# A minibinder against a Stenotrophomonas phage tail assembly protein

Target, a phage tail assembly protein from Stenotrophomonas: MLRLARTNTVHLPVELRIPTDQPNVFATGTIQCQVKILAREEIKAIQDNPVEDEEYLRKILVSVAGLGDADGKAIEGDAALEEVFNGPFFAFLQPAIIGAYFDQFGRAHVKNSKPSRGR

Starting binder, 88 residues: MEVKLLDAKKVSEYYTQLEFDVDGKYRVVLAFFRGRGLILAAIFDKSGEIVAYIGRRLKVLSAEKEEIKAAAEAVEKYVRKYYPHLLQ

Structure prediction before any mutation:
């Protein structure tokens, strides 16, 4: 069954590579972010005049699922958003989410790269 | 200061990470975004504590401010020399 997204939001898989306290050891995985669909003009304006990653994310980020704490307990709801914006690893969460967003939606404005894709 | 590359990973199409050791004292992990250059970085001490962030400015969280600034500058020079394409 094809499910239509809620109006103006979609779920976006985001690959993470988070430094740990050990050199050469990274926490890796994919999280699911619910993000707002900005108009193409808004996305292009941000690409042309970059804003702080936090400012951009506060416009688009609705929810984050798939984060766990050091004990393996899920970080959910507002606590997950707090981790993205104010946690010690914000420097690696924010670029990953923004990168995945541009990969999904920024490319849609590249002319003639994919004339038709449906299925 | 002696800079050694520990890791380089293209995490996704737009997002690349580099990890460096500086003098065996600091670990510097940089995040690059295609078309923006260096976005953010974190500097860890030997115990694994974050002692600085690099964004538009270096924000030092520890008393070793001058040494941490020197480490950040050494890594920046290394990146300009060997990874200039990430700065575009």
């Amino acid at each position: 069954m094809l499910r239509l997204a809620r109006t103006n939001t979609v779920h976006l898989p985001v690959e993470l590579r988070i430094p740990t306290d050990q050199p050469n050891v990274f926490a890796t995985g994919t999280i699911q972010c619910q993000v707002k669909i900005l108009a193409r003009e808004e996305i292009k304006a941000i690409q042309d005049n970059p804003v702080e990653d936090e400012e951009y994310l506060r416009k688009i980020l609705v929810s984050v699922a798939g984060l766990g704490d050091a004990d393996g307990k899920a970080i959910e709801g507002d606590a997950a958003l707090e981790e993205v914006f104010n946690g010690p690893f914000f420097a690696f969460l924010q670029p990953a989410i923004i990168g995945a967003y541009f990969d999904q939606f920024g490319r849609a404005h590249v002319k003639n790269s994919k004339p038709s894709r449906g299925r | 200061m002696e800079v050694k590359l520990l890791d380089a990973k293209k995490v996704s199409e737009y997002y690349t990470q580099l990890e460096f050791d500086v003098d065996g004292k600091y670990r510097v992990v940089l995040a690059f975004f295609r078309g923006r250059g260096l976005i953010l970085a974190a500097i860890f001490d030997k115990s694994g504590e974050i002692v600085a962030y690099i964004g538009r400015r270096l924000k030092v969280l520890s008393a070793e401010k001058e040494e941490i600034k020197a480490a950040a500058e050494a890594v920046e020079k290394y990146v300009r020399k060997y990874y200039p394409h990430l700065l575009q």

The site on the target had two main parts. A region of strands and loops offered the side chains of R17 and F26 and exposed backbone between T20 and N24. A largely nonpolar surface ran from the loop residues P88, F90, A91 and F92 into a helix bearing P95, A96, G99, F102 and the acidic D103. Target residues around V51 and D53 formed a smaller patch. The binder met these surfaces with five strands and their connecting loops.

All structures and binding outcomes described here came from a structure prediction model, not from experiment. Each step made one mutation in the parent, the best design up to that point, and was judged against it.

1. E to M at position 19, on the binder's second strand, left predicted binding about the same. The glutamate had hydrogen-bonded to the backbone of target N24 and rested against target F26. Methionine kept only the contact with the ring, and the binder shifted, its R34 forming a salt bridge with target D103. The hydrogen bond may have been dispensable, or the new contacts may have offset its loss. The parent kept E19.

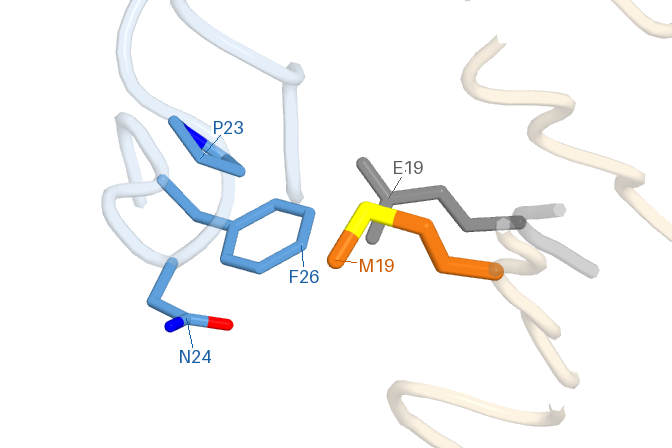
E (gray) to M (orange) at binder position 19, with target P23, N24 and F26 in blue. Dashes in these pictures mark polar contacts in a single prediction; the text counts only contacts that most of the models share.

2. F to V at position 33, on the third strand, was predicted to improve binding greatly. Phenylalanine had lain across I98, G99 and F102 of the target helix, whereas valine sat against P95 and G99. Glycine has no side chain and lets a partner come close to the helix backbone, so a compact nonpolar group probably fitted here more easily than a bulky ring. The V33 design became the parent.

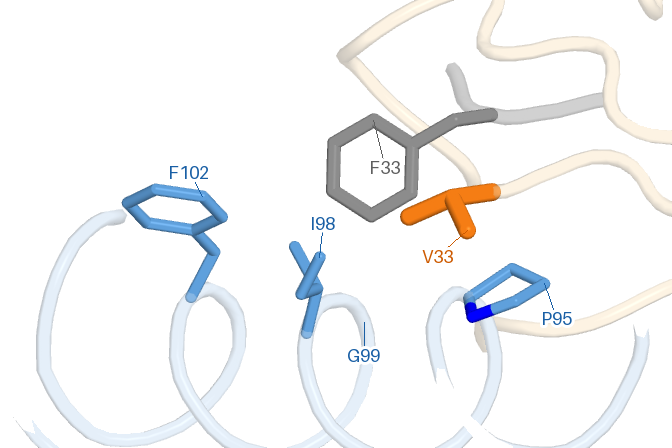
F to V at binder position 33, beside target P95, I98, G99 and F102.

3. Y to I at position 53, on the fifth strand, made the design far less likely to bind, by the model. Tyrosine had covered target P88, F90 and A91 and hydrogen-bonded to the backbone of P88. Isoleucine reached only F90, and binder Y15 also lost a hydrogen bond to the backbone of target F92. This target loop appeared to favor a broad ring with a polar tip, and Y53 stayed.

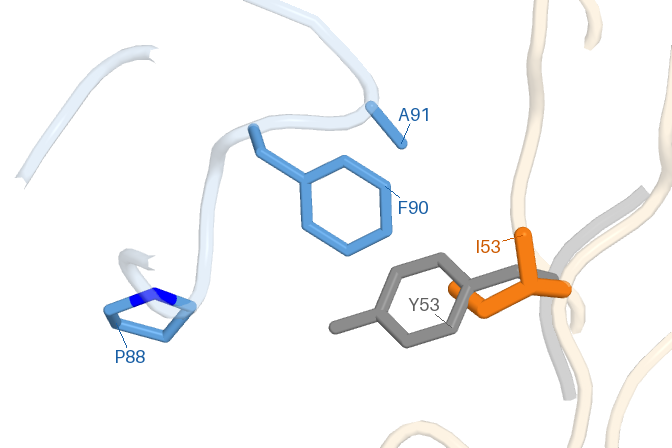
Y to I at binder position 53, with target P88, F90 and A91.

4. V to H at position 33 had a strongly negative predicted effect. Histidine still touched target G99 but gave up valine's contact with P95, and the hydrogen bond from binder Y15 to target F92 was lost. Both rings tried here fared much worse than valine, which suggested a preference for a small aliphatic side chain against the helix. V33 was retained.

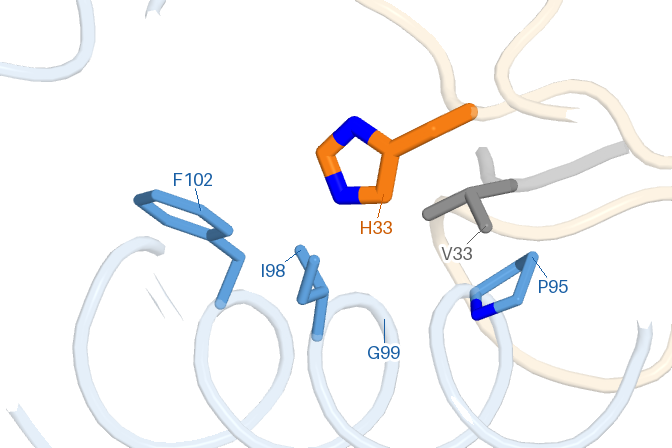
V to H at binder position 33, with target P95, I98, G99 and F102.

5. V to L at position 11, on the first strand, was predicted to impair binding. Valine had contacted both E15 and R17 on the target strand, but leucine met only R17. Binder Y15 again lost its backbone hydrogen bond. Valine branches close to the main chain and suits strands well, so its shape may have mattered more than leucine's extra nonpolar surface. The mutation was dropped.

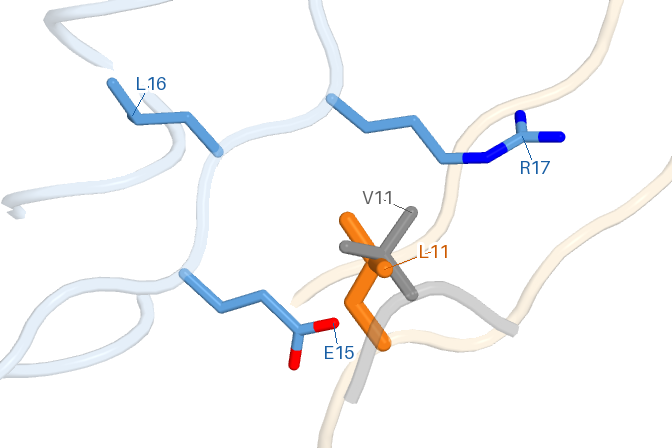
V to L at binder position 11, near target E15, L16 and R17.

6. K to E at position 9, also on the first strand, left the design about as likely to bind, by the model. Both side chains lay against target R17, and binder D7 gained a contact with target F26. An acid beside an arginine might have been expected to help, but E9 formed no salt bridge. Charge seemed to matter little at this position, and the parent kept K9.

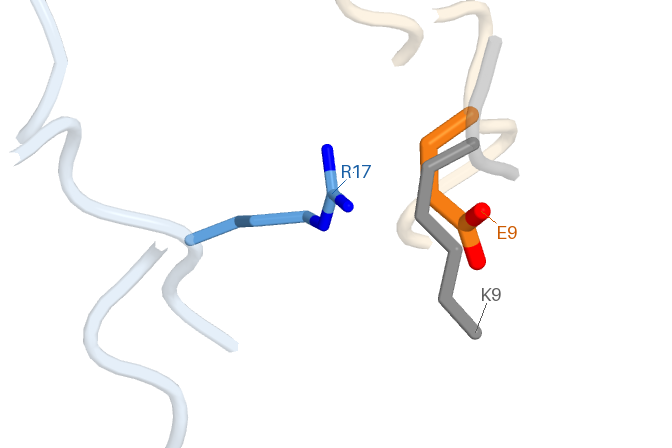
K to E at binder position 9, beside target R17.

7. For A to M at position 41, on the fourth strand, the predicted effect was large and negative. Alanine had only grazed target A91 and F92. With methionine the binder could not be placed reliably, so there were no new contacts to interpret. One possibility was that a long side chain had no room so near the target loop. A41 remained.

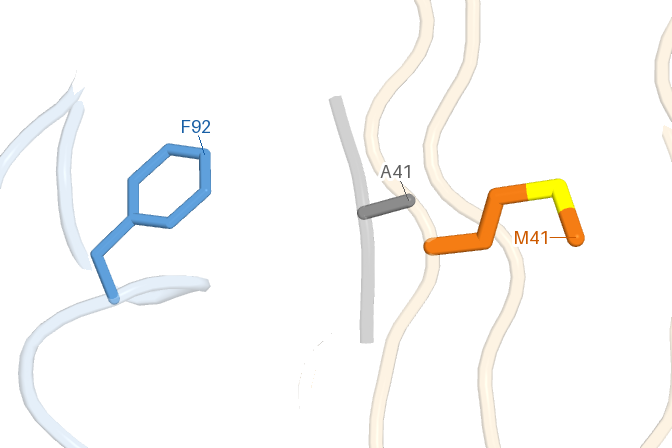
A to M at binder position 41, with target F92.

8. E to D at position 19 was predicted to impair binding severely. Aspartate preserved the charge but was one methylene shorter. It lost the hydrogen bond to the backbone of target N24 and scarcely reached target F26. Since methionine had been tolerated without that bond, the weakened contact with the ring was the likelier cause. The parent was unchanged.

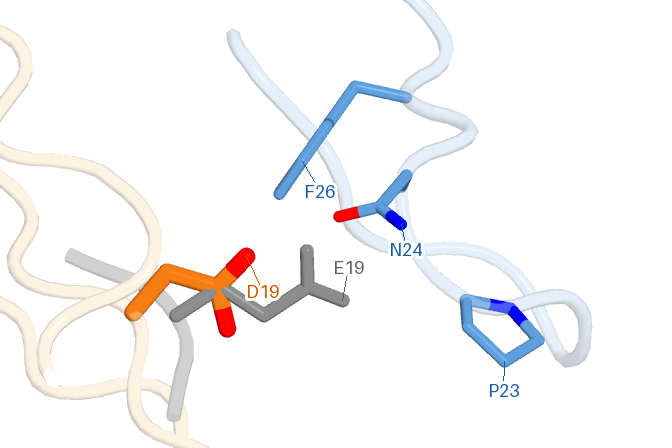
E to D at binder position 19, near target P23, N24 and F26.

9. With Y to L at position 53, the design was much less likely to bind, by the model. Like isoleucine, leucine touched target F90 but lost P88, A91 and the backbone hydrogen bond. The similar result from two differently branched side chains pointed to the missing ring and hydroxyl, although it could not separate their contributions. Tyrosine was kept.

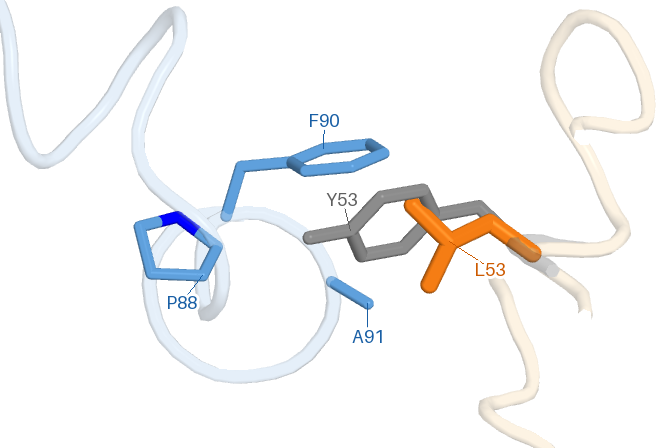
Y to L at binder position 53, beside target P88, F90 and A91.

10. Y to Q at position 14, in the loop between the first two strands, had a positive predicted effect. In the parent, tyrosine had contacted only target D103. Glutamine touched both D103 and G99, while binder R36 gained a contact with target P50. A slimmer, flexible polar side chain may have settled more readily between the glycine and the acid on this helix. The design carrying Q14 and V33 became the parent.

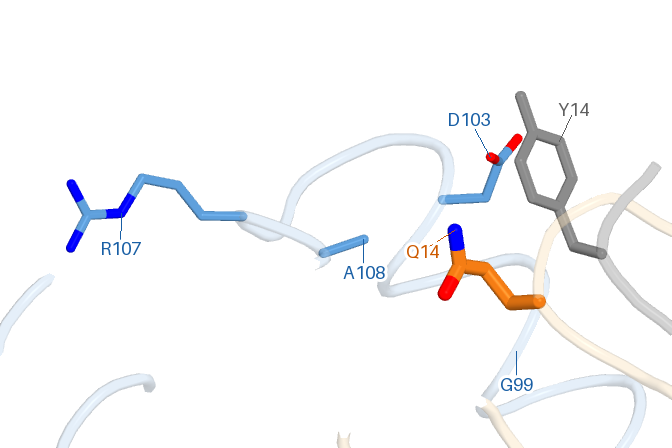
Y to Q at binder position 14, with target G99, D103, R107 and A108.

11. R to Y at position 27, on the third strand, was predicted to impair binding greatly. Arginine had hydrogen-bonded to the backbone of target T20 and lain along P23. The tyrosine variant gave no trustworthy arrangement of the complex, leaving the cause uncertain. A rigid ring was perhaps unable to follow arginine's long path to the target backbone. R27 stayed in place.

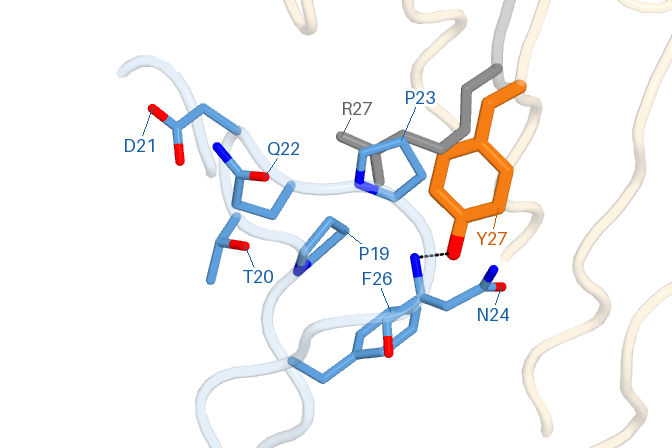
R to Y at binder position 27, with target P19 through N24 and F26.

12. V to A at position 11 made binding far less likely, by the model. Alanine lost target R17 and only brushed E15, and binder L40 lost contact with target P95. With the larger leucine also unfavorable, valine appeared to have the size and branching needed to span both target side chains. It was retained.

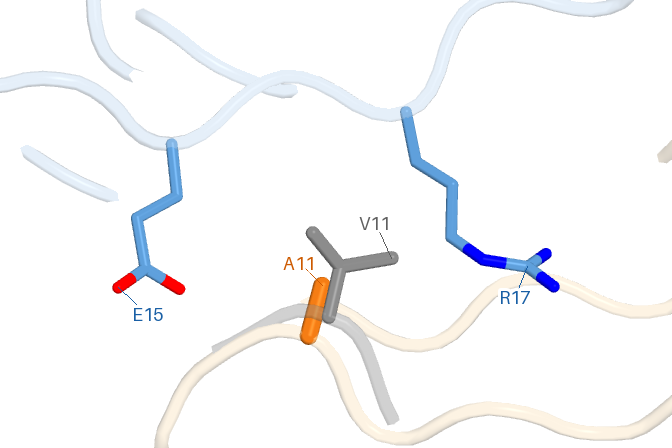
V to A at binder position 11, beside target E15 and R17.

13. The predicted effect of Q to S at position 17, on the binder's second strand, was strongly negative. Glutamine had lain against target R17 and hydrogen-bonded to both its backbone and its side chain. Serine, though polar, seemed too short to do the same and made only glancing contact with target R17 and F26. A new salt bridge between binder R56 and target D53 did not make up the difference, and Q17 was kept.

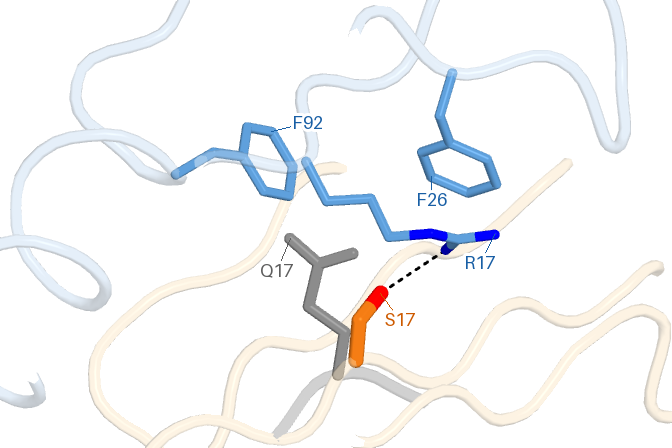
Q to S at binder position 17, near target R17, F26 and F92.

14. Y to I at position 53, now made in the parent carrying Q14, was again predicted to impair binding severely. Isoleucine kept target F90 but lost both the packing and the hydrogen bond at P88. Binder I50 also parted from target P88, and binder L40 from target P95. The preference for tyrosine thus held in both backgrounds, and the mutation was set aside.

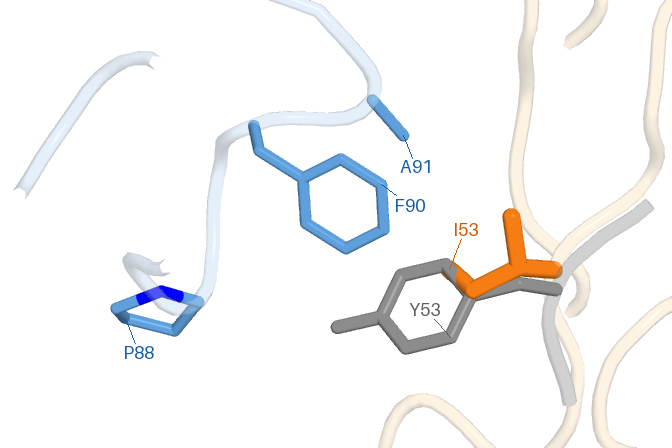
Y to I at binder position 53, shown with target P88, F90 and A91.

15. E to N at position 19 had an essentially neutral predicted effect. Asparagine stayed against target F26 and hydrogen-bonded to the backbone of P23 in place of N24. It is about as long as aspartate, so shortness alone could not explain step 8. Contact with F26 was what glutamate, methionine and asparagine shared, and it probably mattered more than a negative charge. The parent still carried E19.

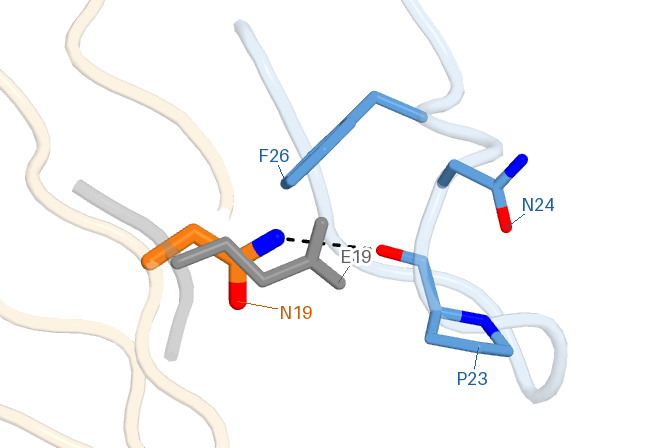
E to N at binder position 19, with target P23, N24 and F26.

16. L to I at position 38, on the fourth strand, left the design less likely to bind, by the model. Leucine had rested on target P95, whereas its isomer made no lasting contact with the target. Moving the branch toward the main chain probably withdrew nonpolar surface from the proline ring. Binder R36 also lost target P50, and L38 was retained.

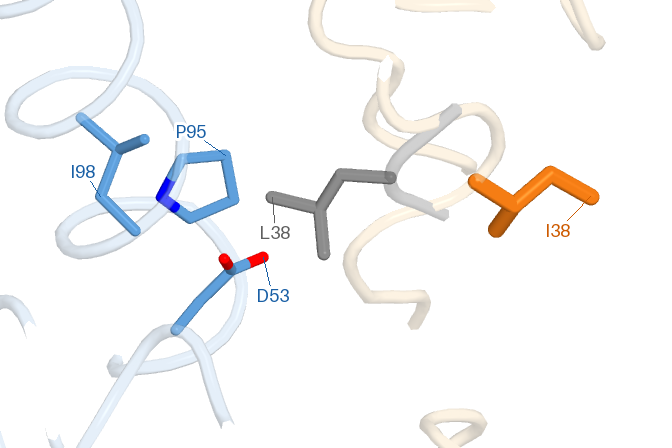
L to I at binder position 38, near target D53, P95 and I98.

17. Y to I at position 15, on the second strand, had a large negative predicted effect. Tyrosine had covered target P95 and A96, but isoleucine reached only A96. Binder Q17 lost its hydrogen bond to the side chain of target R17, although binder Q14 gained one to target D103. The ring may have both covered the helix and supported the nearby Q17. The parent kept Y15.

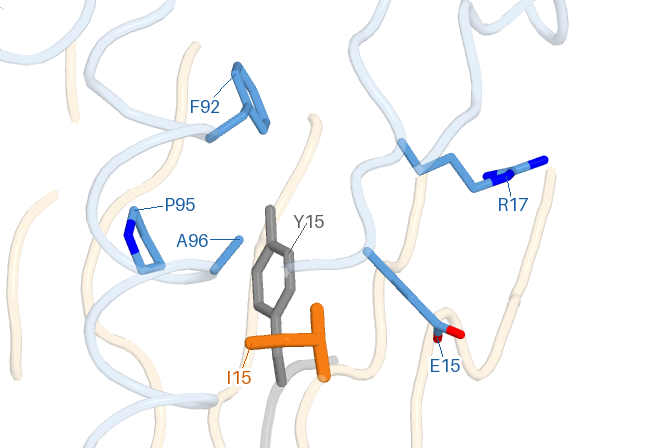
Y to I at binder position 15, with target E15, R17, F92, P95 and A96.

18. R to Y at position 56, in the loop after the fifth strand, was predicted to impair binding. Arginine had touched target V51. Tyrosine instead lay against target E54 and hydrogen-bonded to Q94, while binder R36 lost target P50. This exchange of contacts did not clearly explain the outcome, though removing a positive charge near an acidic stretch of the target may have contributed. R56 remained.

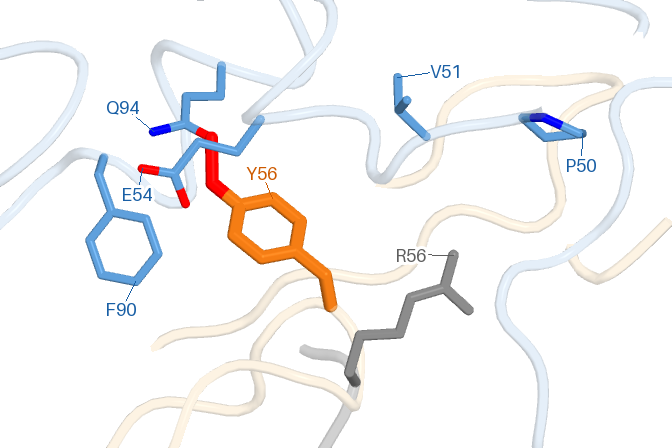
R to Y at binder position 56, with target P50, V51, E54, F90 and Q94.

The best design was the one from step 10, which combined F to V at position 33 with Y to Q at position 14. By the model, it was far more likely to bind than the starting design, and its interface was predicted with confidence.

Final binder: MEVKLLDAKKVSEQYTQLEFDVDGKYRVVLAFVRGRGLILAAIFDKSGEIVAYIGRRLKVLSAEKEEIKAAAEAVEKYVRKYYPHLLQ

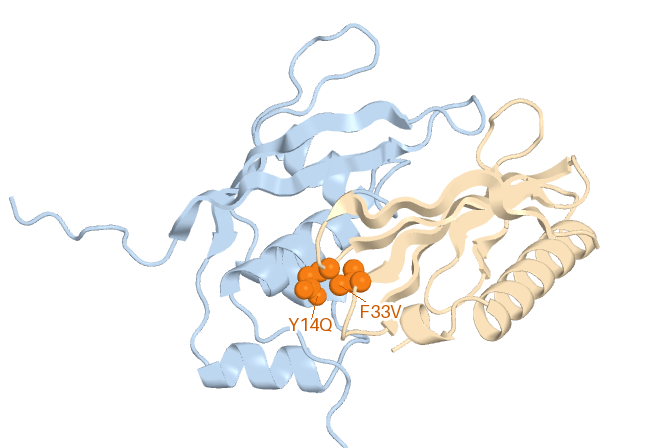
The whole final complex, with the target in pale blue, the binder in pale orange and the changed side chains Q14 and V33 as orange spheres.

Against the target helix, the predictions favored closely fitted nonpolar cover for P95: a compact valine at binder position 33, leucine at 38 and a tyrosine ring at 15. Glutamine was preferred to tyrosine at 14, beside target G99 and D103. On the target loop from P88 to F92, they favored tyrosine at 53, which both packed and bonded to the backbone, and a small residue at 41.

Across the target's strands and their loop, the predictions favored valine at binder position 11 and long hydrogen-bonding side chains at 17 and 27, namely glutamine for target R17 and arginine for the backbone of T20. Binder position 19 accepted the side chains that stayed against target F26, and position 9 accepted either charge.

The binder substitutions to avoid, by the model, were rings at 27, 33 and 56, methionine at 41, aliphatic replacements for Y15 and Y53, and side chains too short for their partners at 11 and 17. Even the conservative changes V to L at position 11, E to D at position 19 and L to I at position 38 each gave up a target contact and were predicted to impair binding.